The starting design is a 67-residue minibinder with two helices, set against a DCC family thiol-disulfide oxidoreductase from Flavobacterium ammonificans.

Target sequence: MQHLPQHKKIILFDGLCNLCDATVQFIIKRDTKDVFRFVSLQSDLGRELLQKLPIEFQLTDSAILYESEKVFFYKSQAFFEIVKSIGGIYYCLLIFKLLPNTITNAVYDFIAKNRYRWWGKKESCLVPSKDLQSKFLG

Starting design: PPAYAAALVAQVAAVLEVRREERRVGKKKGKEERERAVTKTATKAMLKAFFFLAYLDDLLDEERKKN

In silico complex, binder last:
């Protein structure tokens, strides 16, 4: 088992995606409790963690929120858990949980399949600034 | 506070818009056509609701900086 920081929530993200890059920056700015850490799915650690998850997570083109060996989320459920942790005015977004998961996941999938077309793709993963490097595990 | 009330109203309005679209399309044939129409409406509503919250968050931060 890899040595992961205790009491932190790990977000597995697409390091080649500009939308994901912007989303990571958004979360870091608002993570006042310092509970999030980030792992690129293109990193060795990201691939290793992904392989330990149920097959549905491995086959899905989605960011993943890993909280523990038994608690992990993808698609809209990961989004809602991140929003819950950030809190504040963003807590109002949880009202969308009143919609069926089929709809919220379809929204997630629609955005995800168009993420490169709408926001662009990097040729290589960007290295985070020195101020933020401690929040990235791979 | 008034910003939080505005935020909640906007999010509720977005949910109601999606439910209205579900009812409109629910009378149509074909699961795929229904899902596509509802997904497009829901995507627009949820993105608009999110960016409204980001806008309010920025305004609240600017108010704190003035004081």
């Amino acid at each position: 088992m890899q040595h992961l920081p205790q009491h932190k929530k790990i977000i597995l993200f697409d390091g080649l995606c500009n939308l994901c890059d912007a989303t990571v920056q958004f979360i870091i700015k608002r993570d006042t409790k310092d509970v999030f850490r980030f792992v690129s799915l293109q990193s060795d650690l990201g691939r290793e963690l992904l392989q330990k998850l149920p097959i549905e997570f491995q086959l899905t083109d989605s960011a993943i929120l890993y909280e523990s060996e038994k608690v992990f989320f993808y698609k809209s459920q990961a989004f809602f858990e991140i929003v819950k942790s950030i809190g504040g005015i963003y807590y109002c977004l949880l009202i969308f949980k009143l919609l069926p998961n089929t709809i919220t996941n379809a929204v997630y999938d629609f955005i995800a399949k168009n993420r490169y077309r709408w926001w662009g793709k990097k040729e290589s993963c960007l290295v985070p600034s020195k101020d933020l490097q401690s929040k990235f595990l791979g | 506070p008034p910003a939080y009330a505005a935020a909640l109203v906007a999010q509720v309005a977005a949910v109601l818009e999606v439910r209205r679209e579900e009812r409109r399309v629910g009378k149509k044939k074909g699961k795929e056509e229904r899902e596509r129409a509802v997904t497009k409406t829901a995507t627009k509503a949820m993105l608009k609701a999110f960016f409204f919250l980001a806008y309010l968050d920025d305004l609240l931060d600017e108010e704190r900086k003035k004081n």

Both helices lie on a largely hydrophobic surface. The first runs across target residues G88, I89, C92, I95, F96 and L99. The second passes from target I103, V107 and F110 toward F26, Y90 and R30. Every structure here, and every verdict on whether binding rises, falls or holds, comes from computation rather than measurement.

Each variant is built on, and compared with, the best design so far, called the template. Residues belong to the binder unless identified as the target's.

## Variant 1: R19H+L60D

R19, in the first helix, hydrogen-bonds to the backbone of target L98 and rests against target L99. L60, in the second, grazes target I89. Is R19H+L60D predicted to bind worse than the template?

Result: Yes, predicted binding is worse, and the complex cannot be modelled reliably. Histidine may fall short of the backbone, and aspartate may be unwelcome beside a nonpolar residue.

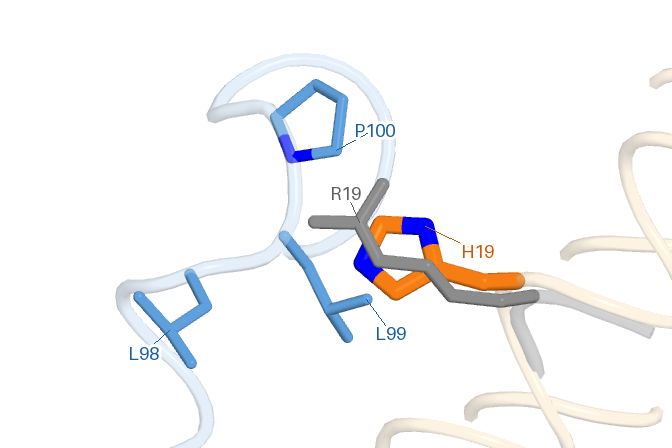
R19H near target L98, L99 and P100, with the old side chain gray, the new one orange and target residues blue. Throughout, dashed lines are the polar contacts of just the one model drawn; a bond that most other predictions lack is treated as absent in the text.

## Variant 2: A7S+A54E

A7, in the first helix, sits against target I89, while A54, in the second, brushes target Y90. Is A7S+A54E likely to reinforce the interaction?

Result: No, it is likely undermined. S7 only skims target C92, and E54 skims target F26, R30 and Y90. F50 loses target Y90 and L93. Added polarity on this oily surface is a plausible cause.

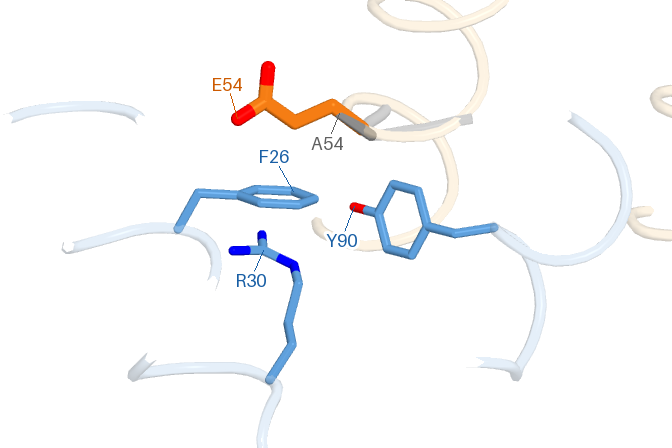
A54E with target F26, R30 and Y90.

## Variant 3: L47I+A54R

In the second helix, L47 lightly touches target I111, as A54 does target Y90. Could L47I+A54R cost the binder some of its grip?

Result: No, the predicted grip stays about as before. I47 makes no consistent contact, and R54 brings positive charge near target R30. The expected repulsion does not show in the outcome, perhaps because arginine is flexible.

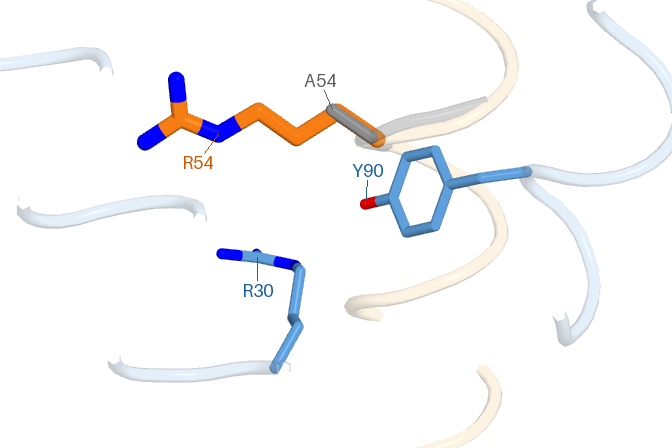
A54R with target R30 and Y90.

## Variant 4: V38A

V38, in the second helix, nestles against target I103. Would V38A leave predicted binding unaffected?

Result: No, predicted binding drops. Alanine scarcely reaches target I103, which also loses E22, though E35 gains contact with it. Valine's branched side chain probably fills space that a lone methyl group cannot.

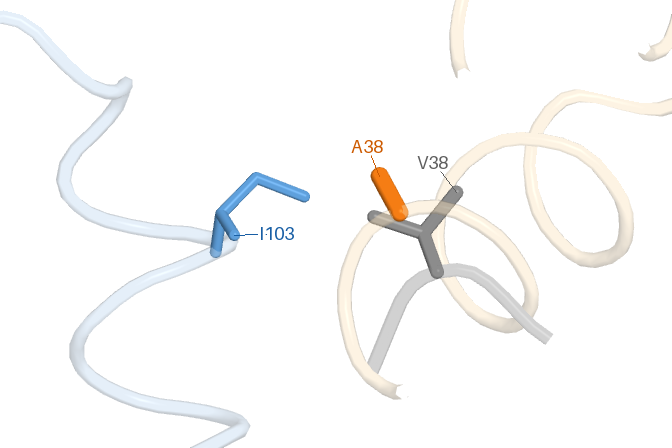
V38A with target I103.

## Variant 5: D57I

D57, late in the second helix, forms a salt bridge with target R30 and both touches and hydrogen-bonds to target Y90. Before D57I goes on an order sheet, is it expected to hurt binding?

Result: Yes, predicted binding suffers badly, and no dependable arrangement emerges. Isoleucine offers neither charge nor a hydrogen-bond acceptor, suggesting that these polar links help position the binder.

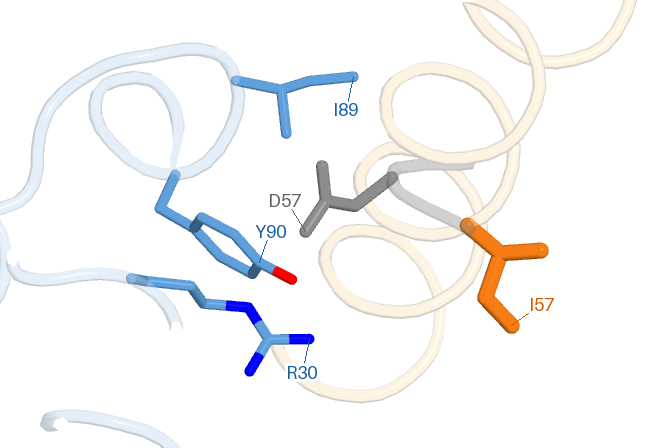
D57I laid onto the earlier design's pose, with target R30, I89 and Y90.

## Variant 6: E22G+L56V

E22, in the first helix, leans on target I103, and L56, in the second, on target I89. What does E22G+L56V do to predicted target engagement?

Result: Engagement is probably weaker. V56 still meets target I89, but G22 has no lasting contact, and F50 loses target Y90 and L93. Glycine is the likelier culprit, since it removes a side chain and tends to destabilize helices.

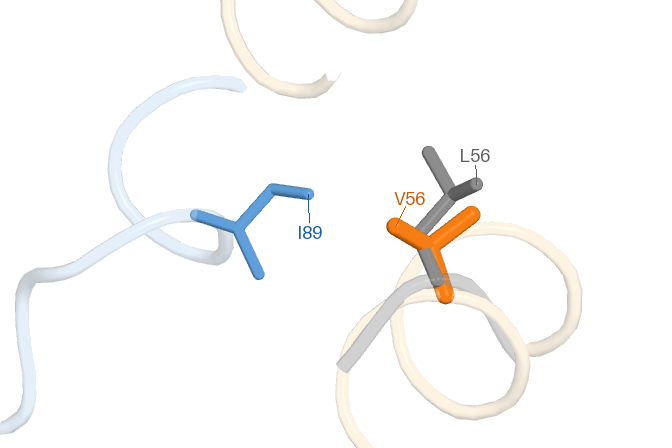
L56V with target I89.

## Variant 7: D57P

The template's D57 pairs with target R30 and hydrogen-bonds to target Y90. Is the binder predicted to be worse after D57P?

Result: Yes, its predicted binding is far worse, and its placement is uncertain. Proline can distort a helix, but isoleucine also fares badly here, so losing the carboxylate is the simplest shared explanation.

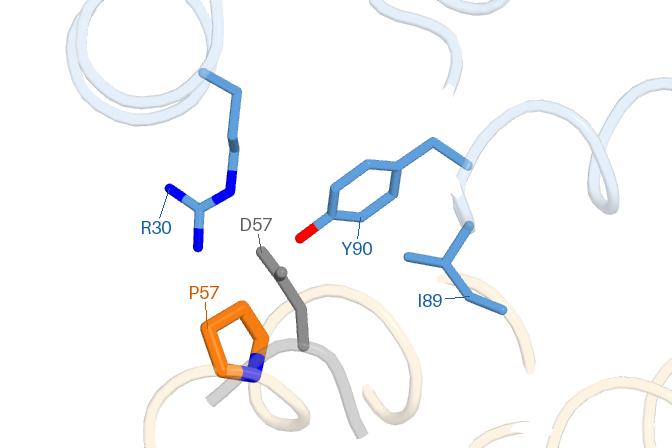
D57P with target R30, I89 and Y90.

## Variant 8: A54V

A54 sits at the fringe of the interface, just reaching target Y90. Is the interaction likely to be strengthened by A54V?

Result: Yes, it is likely strengthened, and this variant becomes the template. V54 lightly touches target F26, R30 and Y90, while the first helix gains contacts with target I95, L99 and I103. Glutamate reaches the same neighbors as valine, so compact, nonpolar character may matter more than reach.

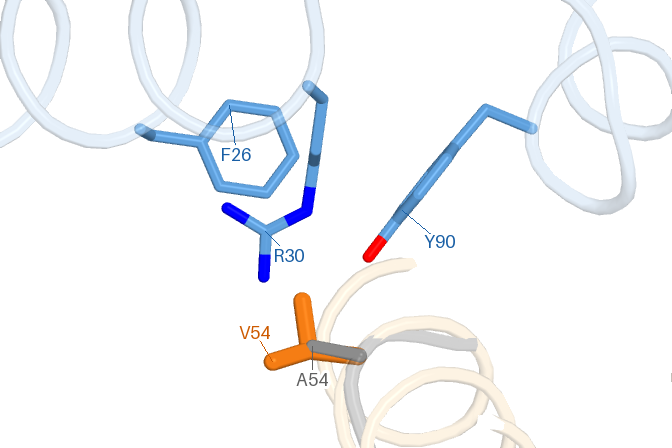
A54V with target F26, R30 and Y90.

## Variant 9: V15L+E22M

In the first helix, V15 lies against target I95, F96 and L99, and E22 against target I103. Could V15L+E22M loosen the binder's hold?

Result: No, the modelled hold tightens, and both substitutions are kept. L15 retains valine's partners, and M22 settles on target P100. Both residues favor helices and suit a hydrophobic patch, so either could be responsible.

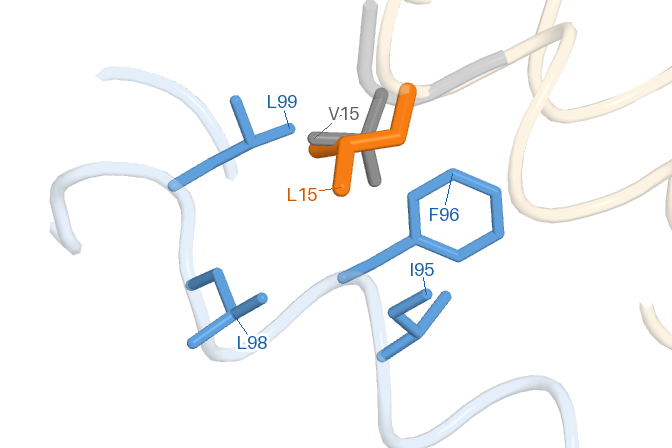
V15L with target I95, F96, L98 and L99.

## Variant 10: Y4F+Q11E+F50L

In the first helix, Y4 covers target G88 and I89, and Q11 meets target C92 and F96. In the second, F50 touches target F26, Y90 and L93. Would Y4F+Q11E+F50L leave predicted binding unchanged?

Result: No, predicted binding falls. F4 loses consistent contact, E11 keeps only target C92, and L50 merely grazes target L93. Lost packing and a new charge beside nonpolar residues may both contribute.

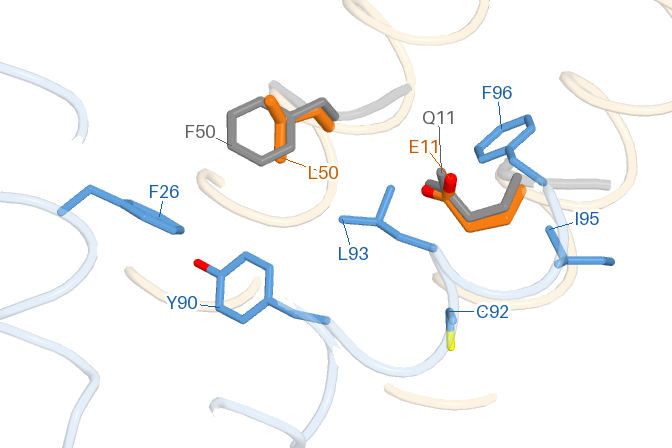
Q11E and F50L with target F26, Y90, C92, L93, I95 and F96.

## Variant 11: V9R+Q11A

V9, in the first helix, makes no regular contact, whereas Q11 touches target C92 and F96. Is V9R+Q11A expected to harm binding?

Result: No, it is predicted to help, and the pair joins the template. R9 stays clear of the target, and A11 keeps only target C92. M22 gains target I103, and L53 gains target I89. The contacts give no clear explanation, though both new residues favor helices.

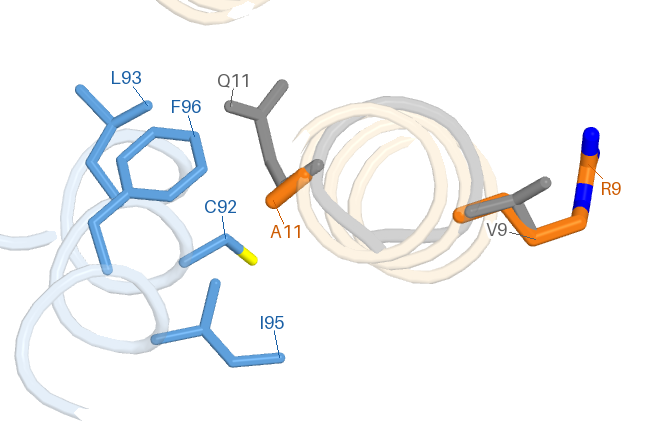
Q11A and V9R with target C92, L93, I95 and F96.

## Variant 12: M46P+L53F+L60I

Along the second helix, M46 contacts target F96 and V107, L53 contacts target I89, Y90 and L93, and L60 brushes target I89. What is the predicted consequence of M46P+L53F+L60I?

Result: Engagement is probably much weaker, and no trustworthy model of the complex results. A proline in mid-helix is the obvious suspect, but phenylalanine may also crowd position 53.

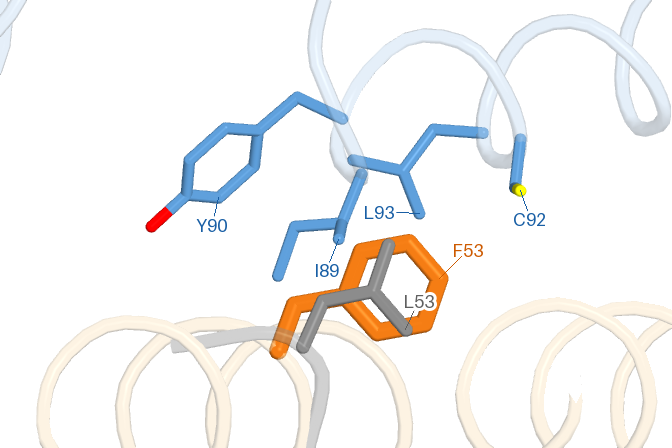
L53F with target I89, Y90, C92 and L93.

## Variant 13: P1S+E35M+L53V

P1, at the chain's tip, and E35, in the second helix, have no stable contacts. L53 rests on target I89, Y90 and L93. Is P1S+E35M+L53V predicted to bind worse than the template?

Result: No, it is predicted to bind better and becomes the template. S1 remains free, M35 skims target T102 and A106, and V53 keeps leucine's partners. V54 now presses on target F26, and L56 and D57 on target I89. Valine may let the helix sit closer, though its effect is not isolated.

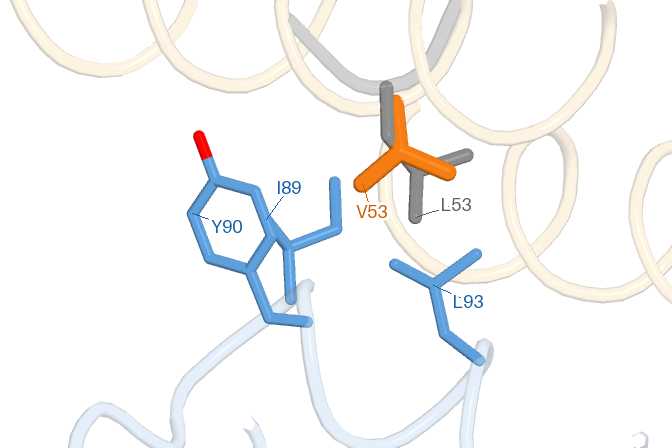
L53V with target I89, Y90 and L93.

## Variant 14: A7Y+A14L

In the first helix, A7 fits against target I89 and C92, and A14 against target F96. Is A7Y+A14L likely to reinforce the interaction?

Result: No, it is likely to be severely undermined. Y7 keeps only target C92, L14 hardly reaches target F96, and F50 loses target L93. Larger side chains making less contact suggest that their bulk holds the helix away from the surface.

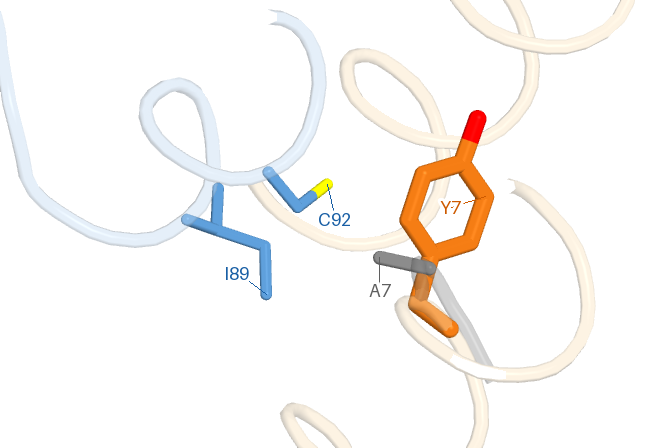
A7Y with target I89 and C92.

## Variant 15: L56V

L56, late in the second helix, touches target I89. Could L56V alone cost the binder some grip?

Result: No, the predicted grip is about the same, and the template keeps leucine. Valine preserves the contact, so either size seems adequate. This supports blaming glycine in variant 6, although the template has since changed.

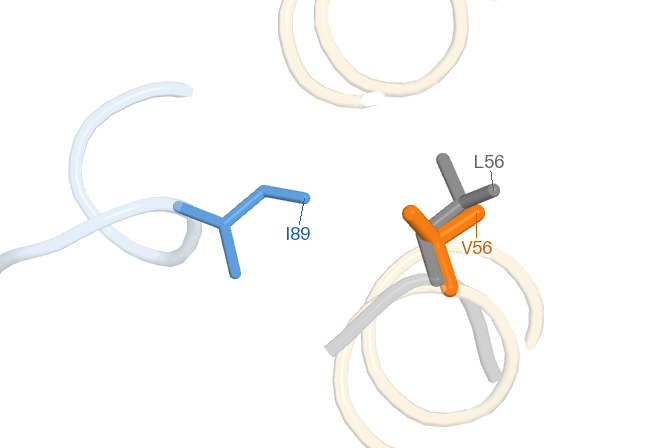
L56V with target I89.

## Variant 16: V38Y+V53Y

In the second helix, V38 meets target I103, and V53 meets target I89, Y90 and L93. Is it true that V38Y+V53Y leaves predicted binding unaffected?

Result: No, predicted binding declines. Both tyrosines keep the old partners and Y53 adds target C92, but A7, V12 and L15 lose target C92, I95 and F96, respectively. The rings may wedge the first helix out of place.

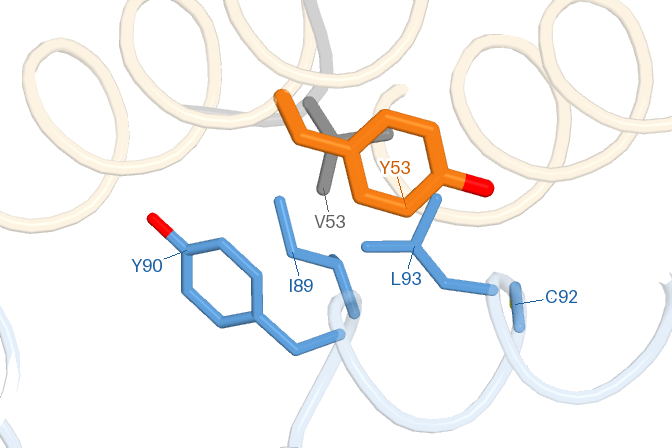
V53Y with target I89, Y90, C92 and L93.

## Variant 17: Y4R+F50M

Y4, early in the first helix, lies over target G88 and I89. F50, in the second, now contacts target F26, F79 and L93. Is Y4R+F50M expected to hurt binding?

Result: No, it is predicted to be essentially neutral and is not kept. R4 retains tyrosine's partners, perhaps through its long aliphatic stem, while M50 holds only target F79. Aromatic rings seem dispensable here, unless the substitutions offset each other.

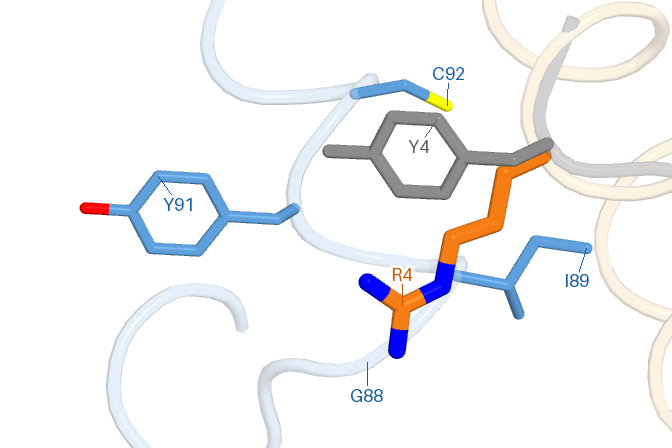
Y4R with target G88, I89, Y91 and C92.

## Variant 18: L8F

L8, in the first helix, just brushes target C92. How is L8F predicted to affect engagement?

Result: Engagement probably stays much the same, so the template stands. F8 only skims target C92 and I95, and other contacts are traded. This position seems too peripheral for the ring to add much.

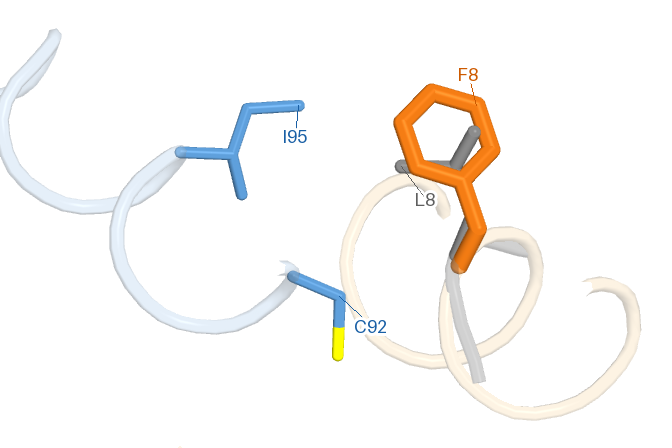
L8F with target C92 and I95.

## Variant 19: P2K+L59K

P2, at the start of the first helix, and L59, late in the second, make no sustained contact with the target. Is P2K+L59K predicted to make a worse binder?

Result: No, predicted binding is about the same, and neither substitution is kept. Neither lysine engages the target, so their charges probably sit harmlessly in solvent.

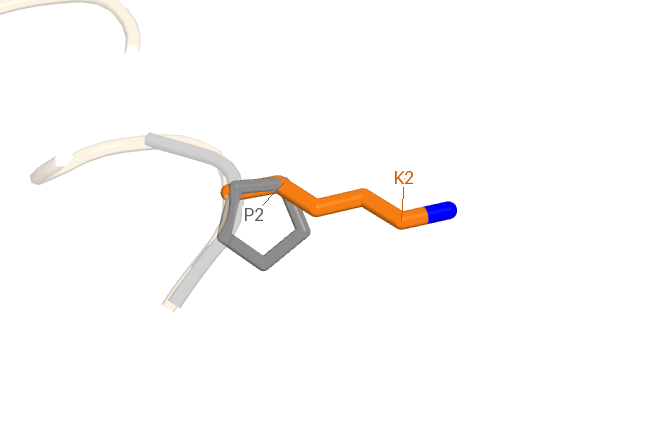
P2K, with no target residue close enough to be drawn.

## What this target wants

The best design is variant 13, which carries P1S+V9R+Q11A+V15L+E22M+E35M+L53V+A54V. It is predicted to bind far better than the starting design, with a confidently modelled interface.

Final design: SPAYAAALRAAVAALLEVRREMRRVGKKKGKEERMRAVTKTATKAMLKAFFFVVYLDDLLDEERKKN

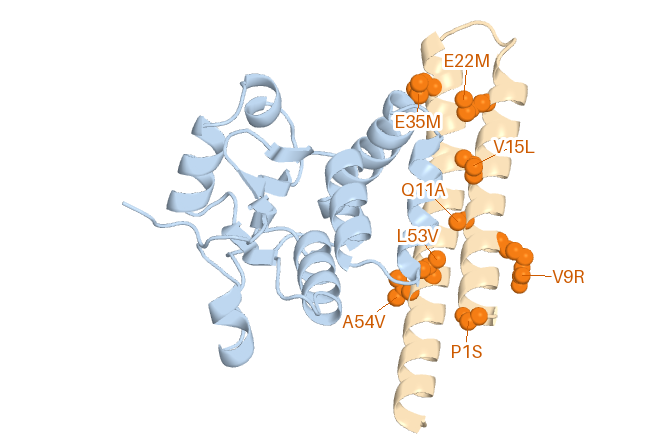
The final complex, with the target pale blue, the binder pale orange and side chains that differ from the start as orange spheres.

The predictions favor a close-fitting hydrophobic face with a polar anchor. That anchor is D57, whose carboxylate engages target R30 and Y90. In the final model, D58 also pairs with target R30.

On the first helix, they favor alanine at 7 and 14, facing target I89, C92 and F96. Leucine at 15 and methionine at 22 suit the stretch from target I95 to I103. On the second helix, they favor valine at 38 against target I103, and at 53 and 54 beside target Y90 and F26. M46 against target F96 and V107, and F50 against target F26, F79 and L93, fill out the interface. Positions 2, 8, 56 and 59 tolerate the changes tried.

The predictions argue against removing the carboxylate at 57, shrinking 38 to alanine, and putting proline or glycine inside the contacting helices. They also disfavor bulky side chains at 7, 14, 38 and 53, and added polarity against the hydrophobic patch, though these last lessons rest on combined substitutions.